Mutating a minibinder against a Mytilus HEPN domain protein

The target is a DZIP3-like HEPN domain-containing protein from Mytilus, possibly a single domain of it.

Target sequence: MYTGIYTGVSPKTHYARLGHASQHILPLFLQQVLLKFEKPEEVYINCSQNKCLSRRLKPGEWARLKNAVQHGYFDFDIPLIYTILRHLHELTLRPTRGWDHPIGPLINEIEIGDDLERCRRLRNEIINRGNTRVSDEELNRYYNEFKLIARRFERFCQKMKMNLSSSWNIYKHAVWTRLRKNKYLKDLEDLQRRGKEKEERILQLEDQLNGVNLY

Starting minibinder: MKKYLVIAQLFDKNDNIIGFEEMVVEAKNKGYEVADKVKEEFKKKYGIDVNDDNYLFIPFVMELED

Predicted starting complex, target first:
């Protein structure tokens, strides 16, 4: 029996948070990975030299590639970054099971390419979801996976030295991205803690109902 | 400005080649400006704009010296 004591984060708020994480936060980590492989001033022409990208990229995506000269990869989303890395660095970044495998990466398959596949699949799961109500368990599952992926991307980028032109826009993007990643990780931890506290409260109530200490 | 030797191909949506040019273009860098010059040349020579019904492929770009 619930009497309205539990006011808090609704399943629709969880869905909005997943949308934000997948569309605005996780891409910040992918933008850093892209910076390790593609110079913003050259990414447009490099894409033009790949036939698959020449055929696939839409006018809006070409406009974002052109804007990279001034803005870096700030407004790049997961689908665009995935597509660029898949086609320009196909062998170097190949996932363990290959690109676009029907079965997603296994839990022990943690190469950068596997995580690129995970990002694409997770973003698609969230966007294509017919039900906008997300349970605490679903939210926690997604956040745990996002957190692990983001940490692996961050470790990868820290190990890989980048020889980029020191433009103010690229520097500003890198600084801003670091601040956003720290906030994102803190928010994920706070939400997981609140979810665990709620789960612990439910278990306490269940124990009380199963015991002889009925109130 | 730098000079670039470029090979460019224009394809329709069915992947048929509808334009082919070897050209030298001038651009500040090996960047999007090279592609813009190529698009200008296709429009000038063939009257064709790159749009949703075709795509530009530039398999070769090489900076030329002196």

Every structure and binding change described here comes from computation, and none has been observed in an experiment.

What happens if the binder takes F57H in its third strand and V61N in its fourth? The design is a far poorer predicted binder than the start, which remains the current lead. F57 lies against the target's Q49, N50, K51 and S54, and V61 against its I45 and Q49. The mutant cannot be placed reliably on the target. Polar side chains probably replace this nonpolar cover badly, though either mutation could be responsible.

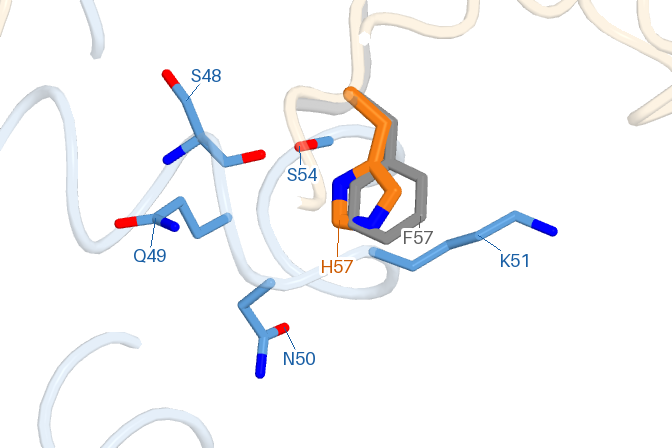
F57H, overlaid on the earlier design's pose, with the old side chain in gray, the new one in orange and the target's S48, Q49, N50, K51 and S54 in blue. These views use one predicted model apiece and draw its polar contacts as dashes; the description keeps to bonds found in a majority of the models.

How about Y46H, in the binder's helix? Predicted binding is essentially unchanged, and the start stays in the lead. Neither tyrosine nor histidine keeps any lasting contact with the target from here.

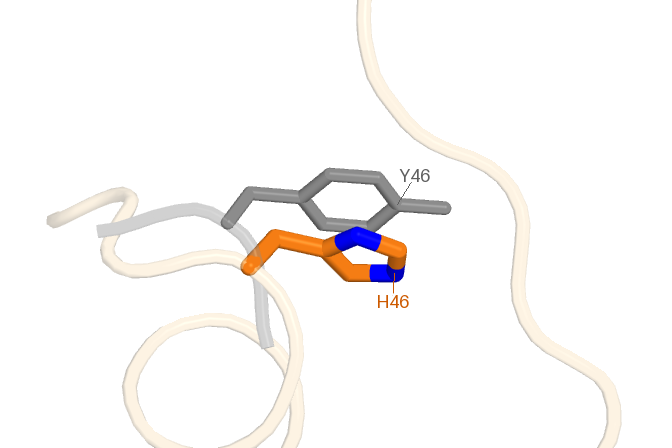
Y46H, with no target residue near enough to draw.

And if Y46H is paired with K30R, in a binder loop? This is a better predicted binder, and it becomes the current lead with both mutations. K30 only brushes the target's E41, E42, I45 and Q49, whereas R30 rests against I45 and hydrogen bonds to the target's N46 and Q49. H46 still makes no steady contact and was neutral alone, so arginine is the likely cause. Its reach and its broad guanidinium group suit these amide side chains.

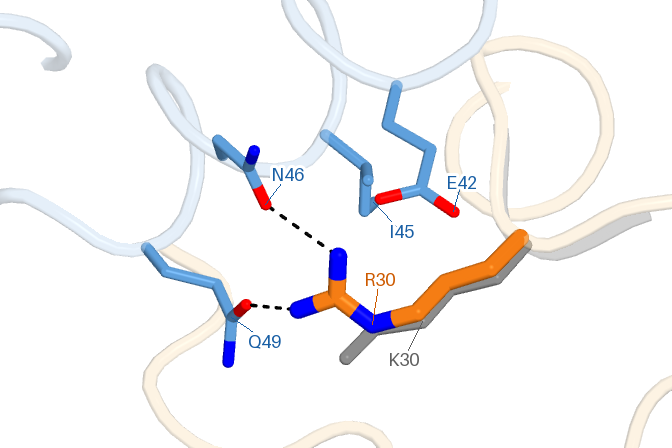
K30R beside the target's E42, I45, N46 and Q49.

What do D15Y, in a loop, and Y55D, in the third strand, do together? They give a much poorer predicted binder. In the current lead, the binder's D15 forms a salt bridge with the target's R55, while the binder's Y55 lies against S54 and R55. With acid and ring exchanged, no dependable binding arrangement emerges, which suggests that their placement matters as well as their presence.

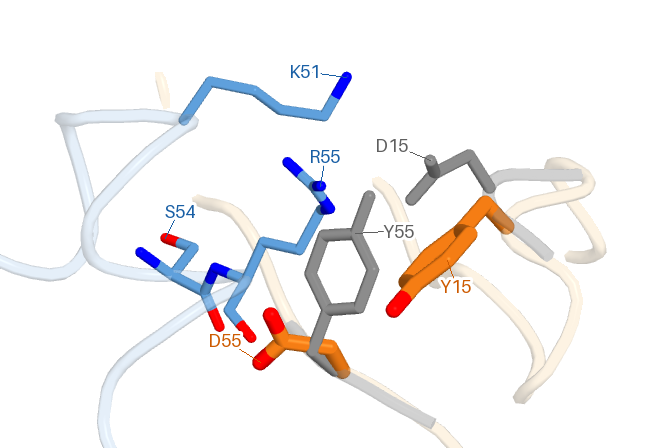
D15Y and Y55D, overlaid on the earlier design's pose, with the target's K51, S54 and R55.

What does Y55Q do by itself? The result is a poorer predicted binder. Glutamine still touches the target's R55 but no longer S54, and the backbone hydrogen bond from the binder's L56 to S54 disappears. A new contact between the binder's D52 and the target's P59 does not compensate. The flat ring may help seat this strand in a way that a flexible amide cannot.

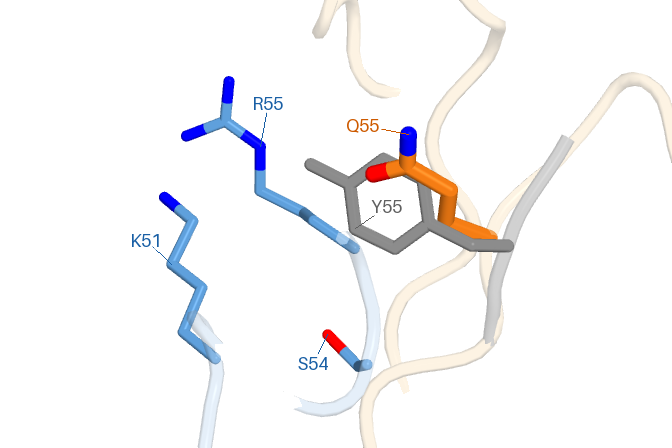
Y55Q with the target's K51, S54 and R55.

Next, what comes of M62K in the fourth strand? It makes a better predicted binder and is carried forward, so the current lead now holds K30R, Y46H and M62K. Neither methionine nor lysine has a steady contact with the target. Elsewhere, the binder's R30 gains a salt bridge to the target's E42. The effect may be indirect, but the contacts at position 62 do not explain it.

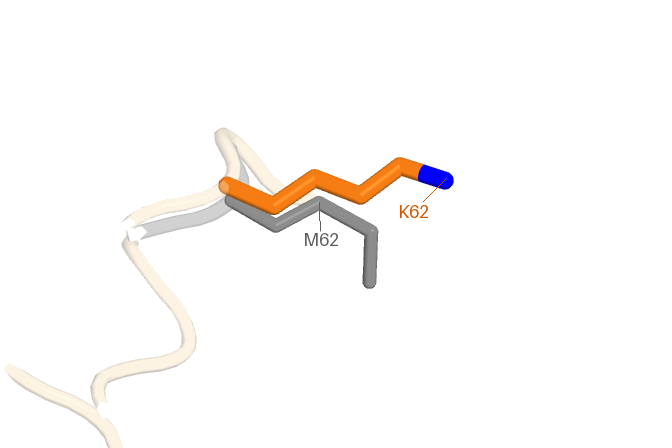
M62K, with no target residue within drawing range.

Where do the loop mutations R30I and P59L take the design? It becomes a poorer predicted binder than the current lead. Isoleucine touches the target's E42 and I45, but cannot form arginine's salt bridge to E42 or its hydrogen bonds to N46 and Q49. The binder's P59 has a backbone hydrogen bond to Q49, which L59 merely grazes. The binder's I58 picks up contact with Q49, while its V61 leaves I45. Lost polar bonds are a plausible cause, although the two mutations cannot be separated.

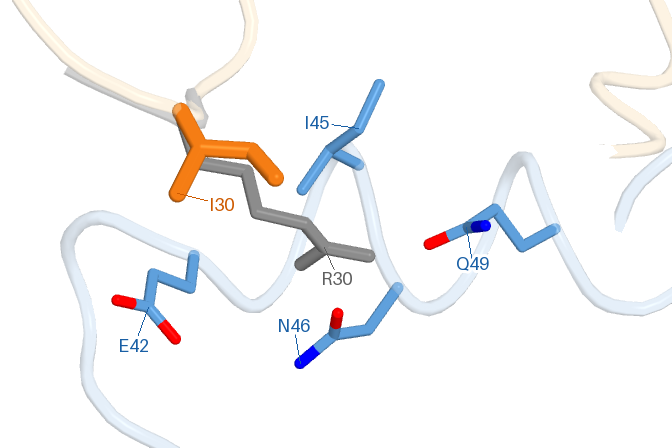
R30I with the target's E42, I45, N46 and Q49.

How does Y32I, in the helix, fare? This design is a far poorer predicted binder. Y32 spans the target's Y44, K66 and V69. Isoleucine keeps Y44 and K66 but misses V69, and the salt bridge between the binder's D36 and K66 goes too. Being hydrophobic is apparently not enough here: the long aromatic ring may both cover the patch and position the lysine for its acidic partner.

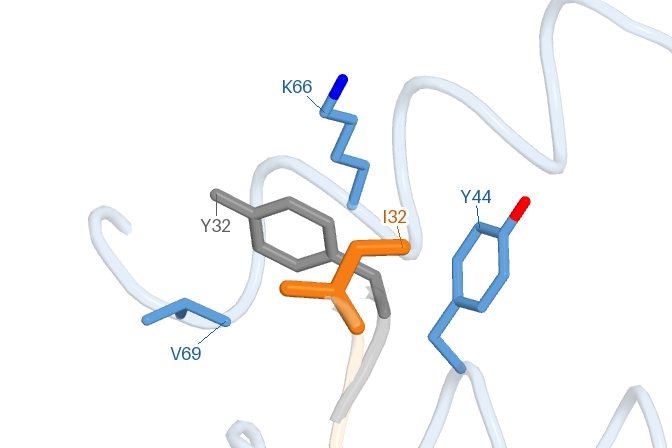
Y32I with the target's Y44, K66 and V69.

What if the neighboring loop residues are changed by N29G and R30P? A poorer predicted binder results. N29 only skims the target's E41, and glycine has no steady contact. Proline gives up arginine's bonds to E42, N46 and Q49 and hardly meets I45, while the backbone bond from the binder's P59 to Q49 is also lost. Removing arginine probably matters, though glycine and proline could also reshape the loop.

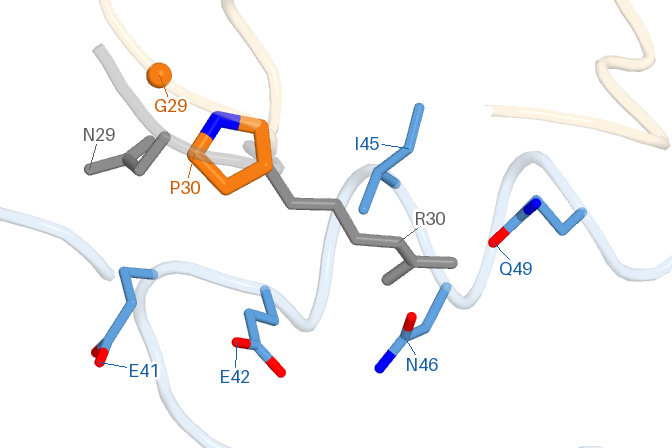
R30P and N29G with the target's E41, E42, I45, N46 and Q49.

Suppose R30I is combined with K39I in the helix: what follows? The pair makes a much poorer predicted binder. I30 again touches the target's E42 and I45 without polar bonds. K39 hydrogen bonds to the target's Y44, but I39 has no donor group and makes no lasting contact. The binder's P59 loses its bond to Q49 as well. The drop exceeds that with R30I and P59L, hinting that K39 contributes, without isolating it.

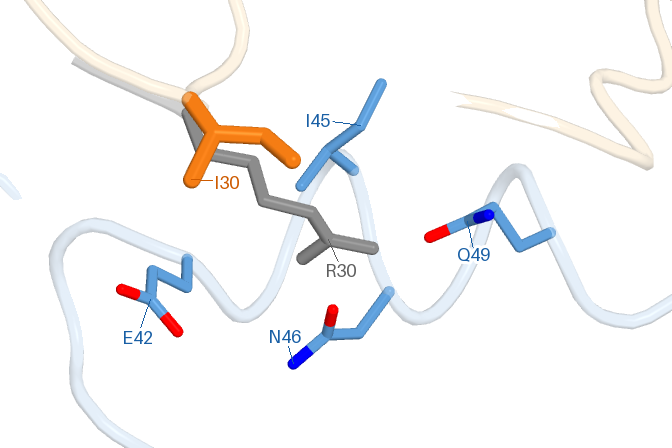
R30I with the target's E42, I45, N46 and Q49.

What about F11E in the first strand, together with G31N in a loop? The design comes out a far poorer predicted binder. F11 lies against the target's K51, and glutamate instead forms salt bridges with K51 and R55. However, the binder's D15 stops nestling against R55, its Y55 leaves K51, and its L56 loses the backbone bond to S54. N31, like the glycine, only grazes the target's E41 and I45, and now V69 too. Exposed salt bridges may be a poor trade for close packing, or asparagine may strain a loop that needs glycine.

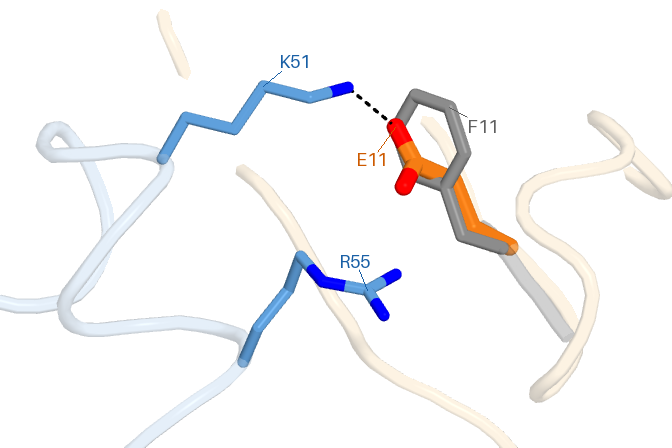
F11E with the target's K51 and R55.

What is the effect of F60H in the fourth strand? It is about as good a predicted binder as the current lead, and is not kept. Both rings make only glancing contact with the target's Q49. The salt bridge from the binder's R30 to E42 disappears at no evident cost, so that bridge alone is unlikely to explain the value of arginine or the gain from M62K.

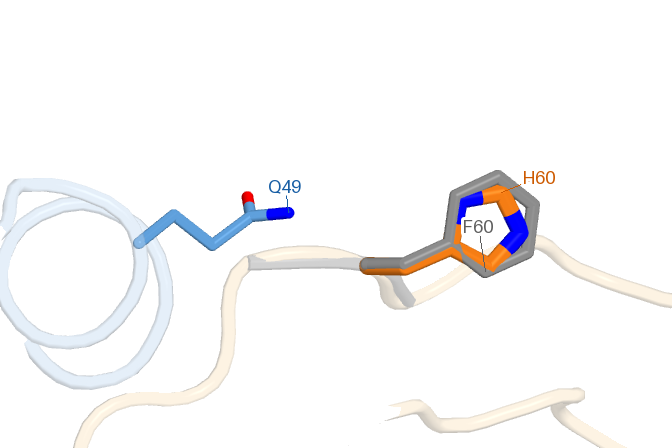
F60H beside the target's Q49.

And F60L at the same position? Predicted binding again stays about level, and the current lead keeps F60. Leucine brushes the target's Q49 just as phenylalanine does. With aromatic, polar and aliphatic side chains performing alike, this position seems to ask for little.

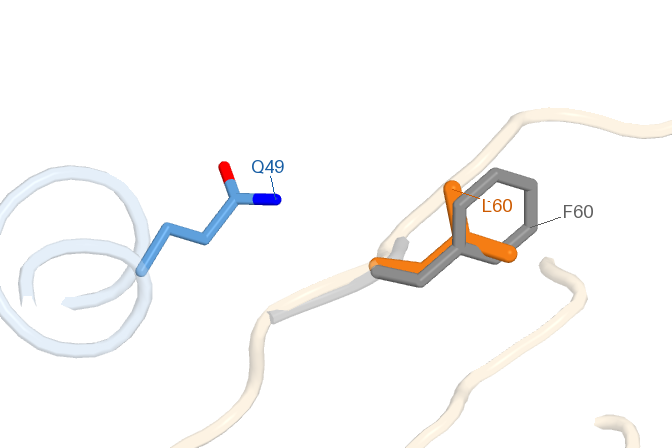
F60L beside the target's Q49.

How do K39E in the helix and P59R in a loop play out? Together they make a poorer predicted binder. Glutamate loses lysine's hydrogen bond to the target's Y44 and scarcely touches it. R59 only skims the target's Q49, without the backbone bond seen with proline, though the binder's I58 gains contact there. Either loss could matter. Since leucine also lacks that bond, proline's rigidity may help orient the backbone.

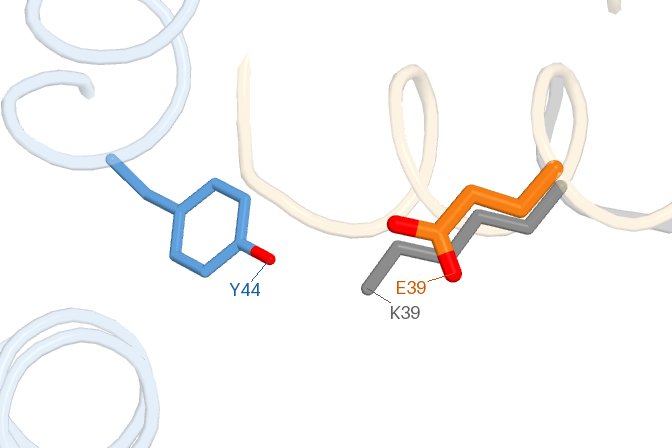
K39E beside the target's Y44.

What happens with R30D in the loop and L56Y in the third strand? This is a much poorer predicted binder. R30 engages the target's E42, I45, N46 and Q49, and L56 bonds through its backbone to the target's S54, but the mutant has no trustworthy placement to compare. A short, negative aspartate could be repelled by E42, and a bulkier tyrosine could disturb the strand. Their shares are unknown.

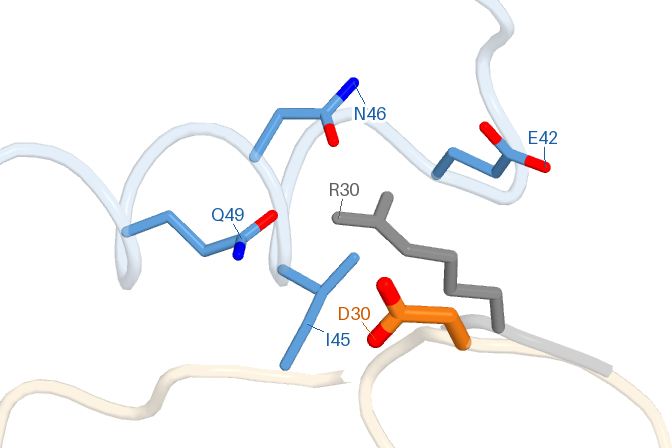
R30D, overlaid on the earlier design's pose, with the target's E42, I45, N46 and Q49.

What does Y55L do in the third strand? It yields a poorer predicted binder. Tyrosine here covers the target's K51, S54 and R55, and leucine keeps only S54 and R55. The binder's D52 gains contact with the target's P59, but D15 no longer nestles against R55, R30 loses its bridge to E42, and K39 loses its bond to Y44. As both glutamine and leucine fall short, tyrosine's size and flat shape probably matter more than polarity or hydrophobicity alone.

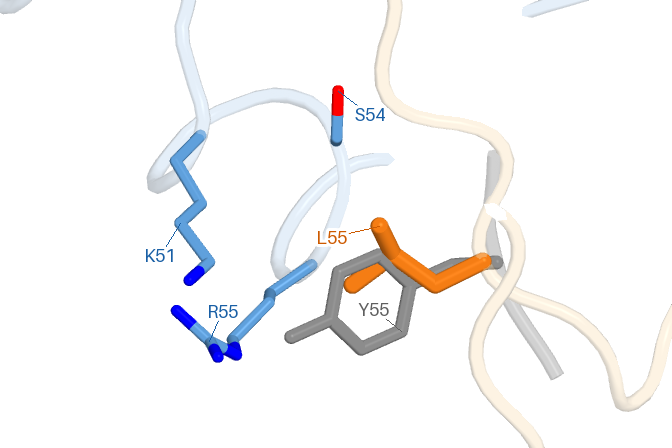
Y55L with the target's K51, S54 and R55.

The best design overall carries K30R, Y46H and M62K. It is a far better predicted binder than the start, and its interface is modelled with confidence.

Final sequence: MKKYLVIAQLFDKNDNIIGFEEMVVEAKNRGYEVADKVKEEFKKKHGIDVNDDNYLFIPFVKELED

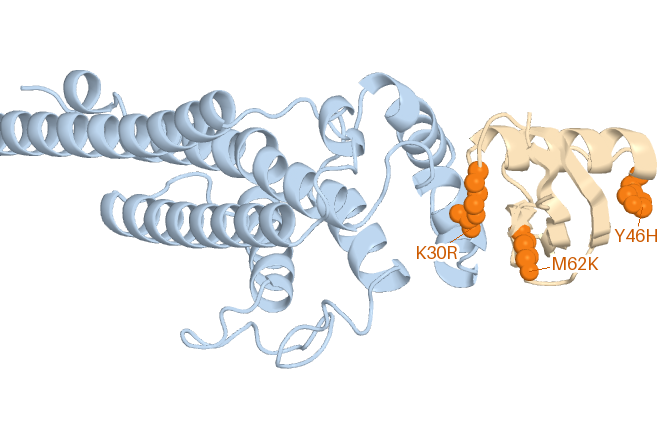
The final complex, with the target in pale blue, the binder in pale orange and the side chains that differ from the start as orange spheres.

So what does this target want from a binder? The predictions favor arginine at binder position 30, reaching across the target's I45 to N46, Q49 and E42. They favor tyrosine at 32, over the target's Y44, K66 and V69, and at 55, along its K51, S54 and R55. Lysine at 62 is favored for unclear reasons, while 46 and 60 tolerate the substitutions tried.

With less certainty, since these were changed only in pairs, the predictions favor nonpolar F11, F57 and V61 in the binder, an acid at 15 facing the target's R55, lysine at 39 for its Y44, and proline at 59. The binder's V34 and A35, its D36 salt bridge to K66, and the backbone bonds from L56 to the target's S54 and from I58 to its S48 complete the modelled interface. The changes to avoid are shrinking the interface tyrosines, removing arginine's hydrogen bonds, and trading well-packed nonpolar side chains for polar or charged ones, even where a new salt bridge is on offer.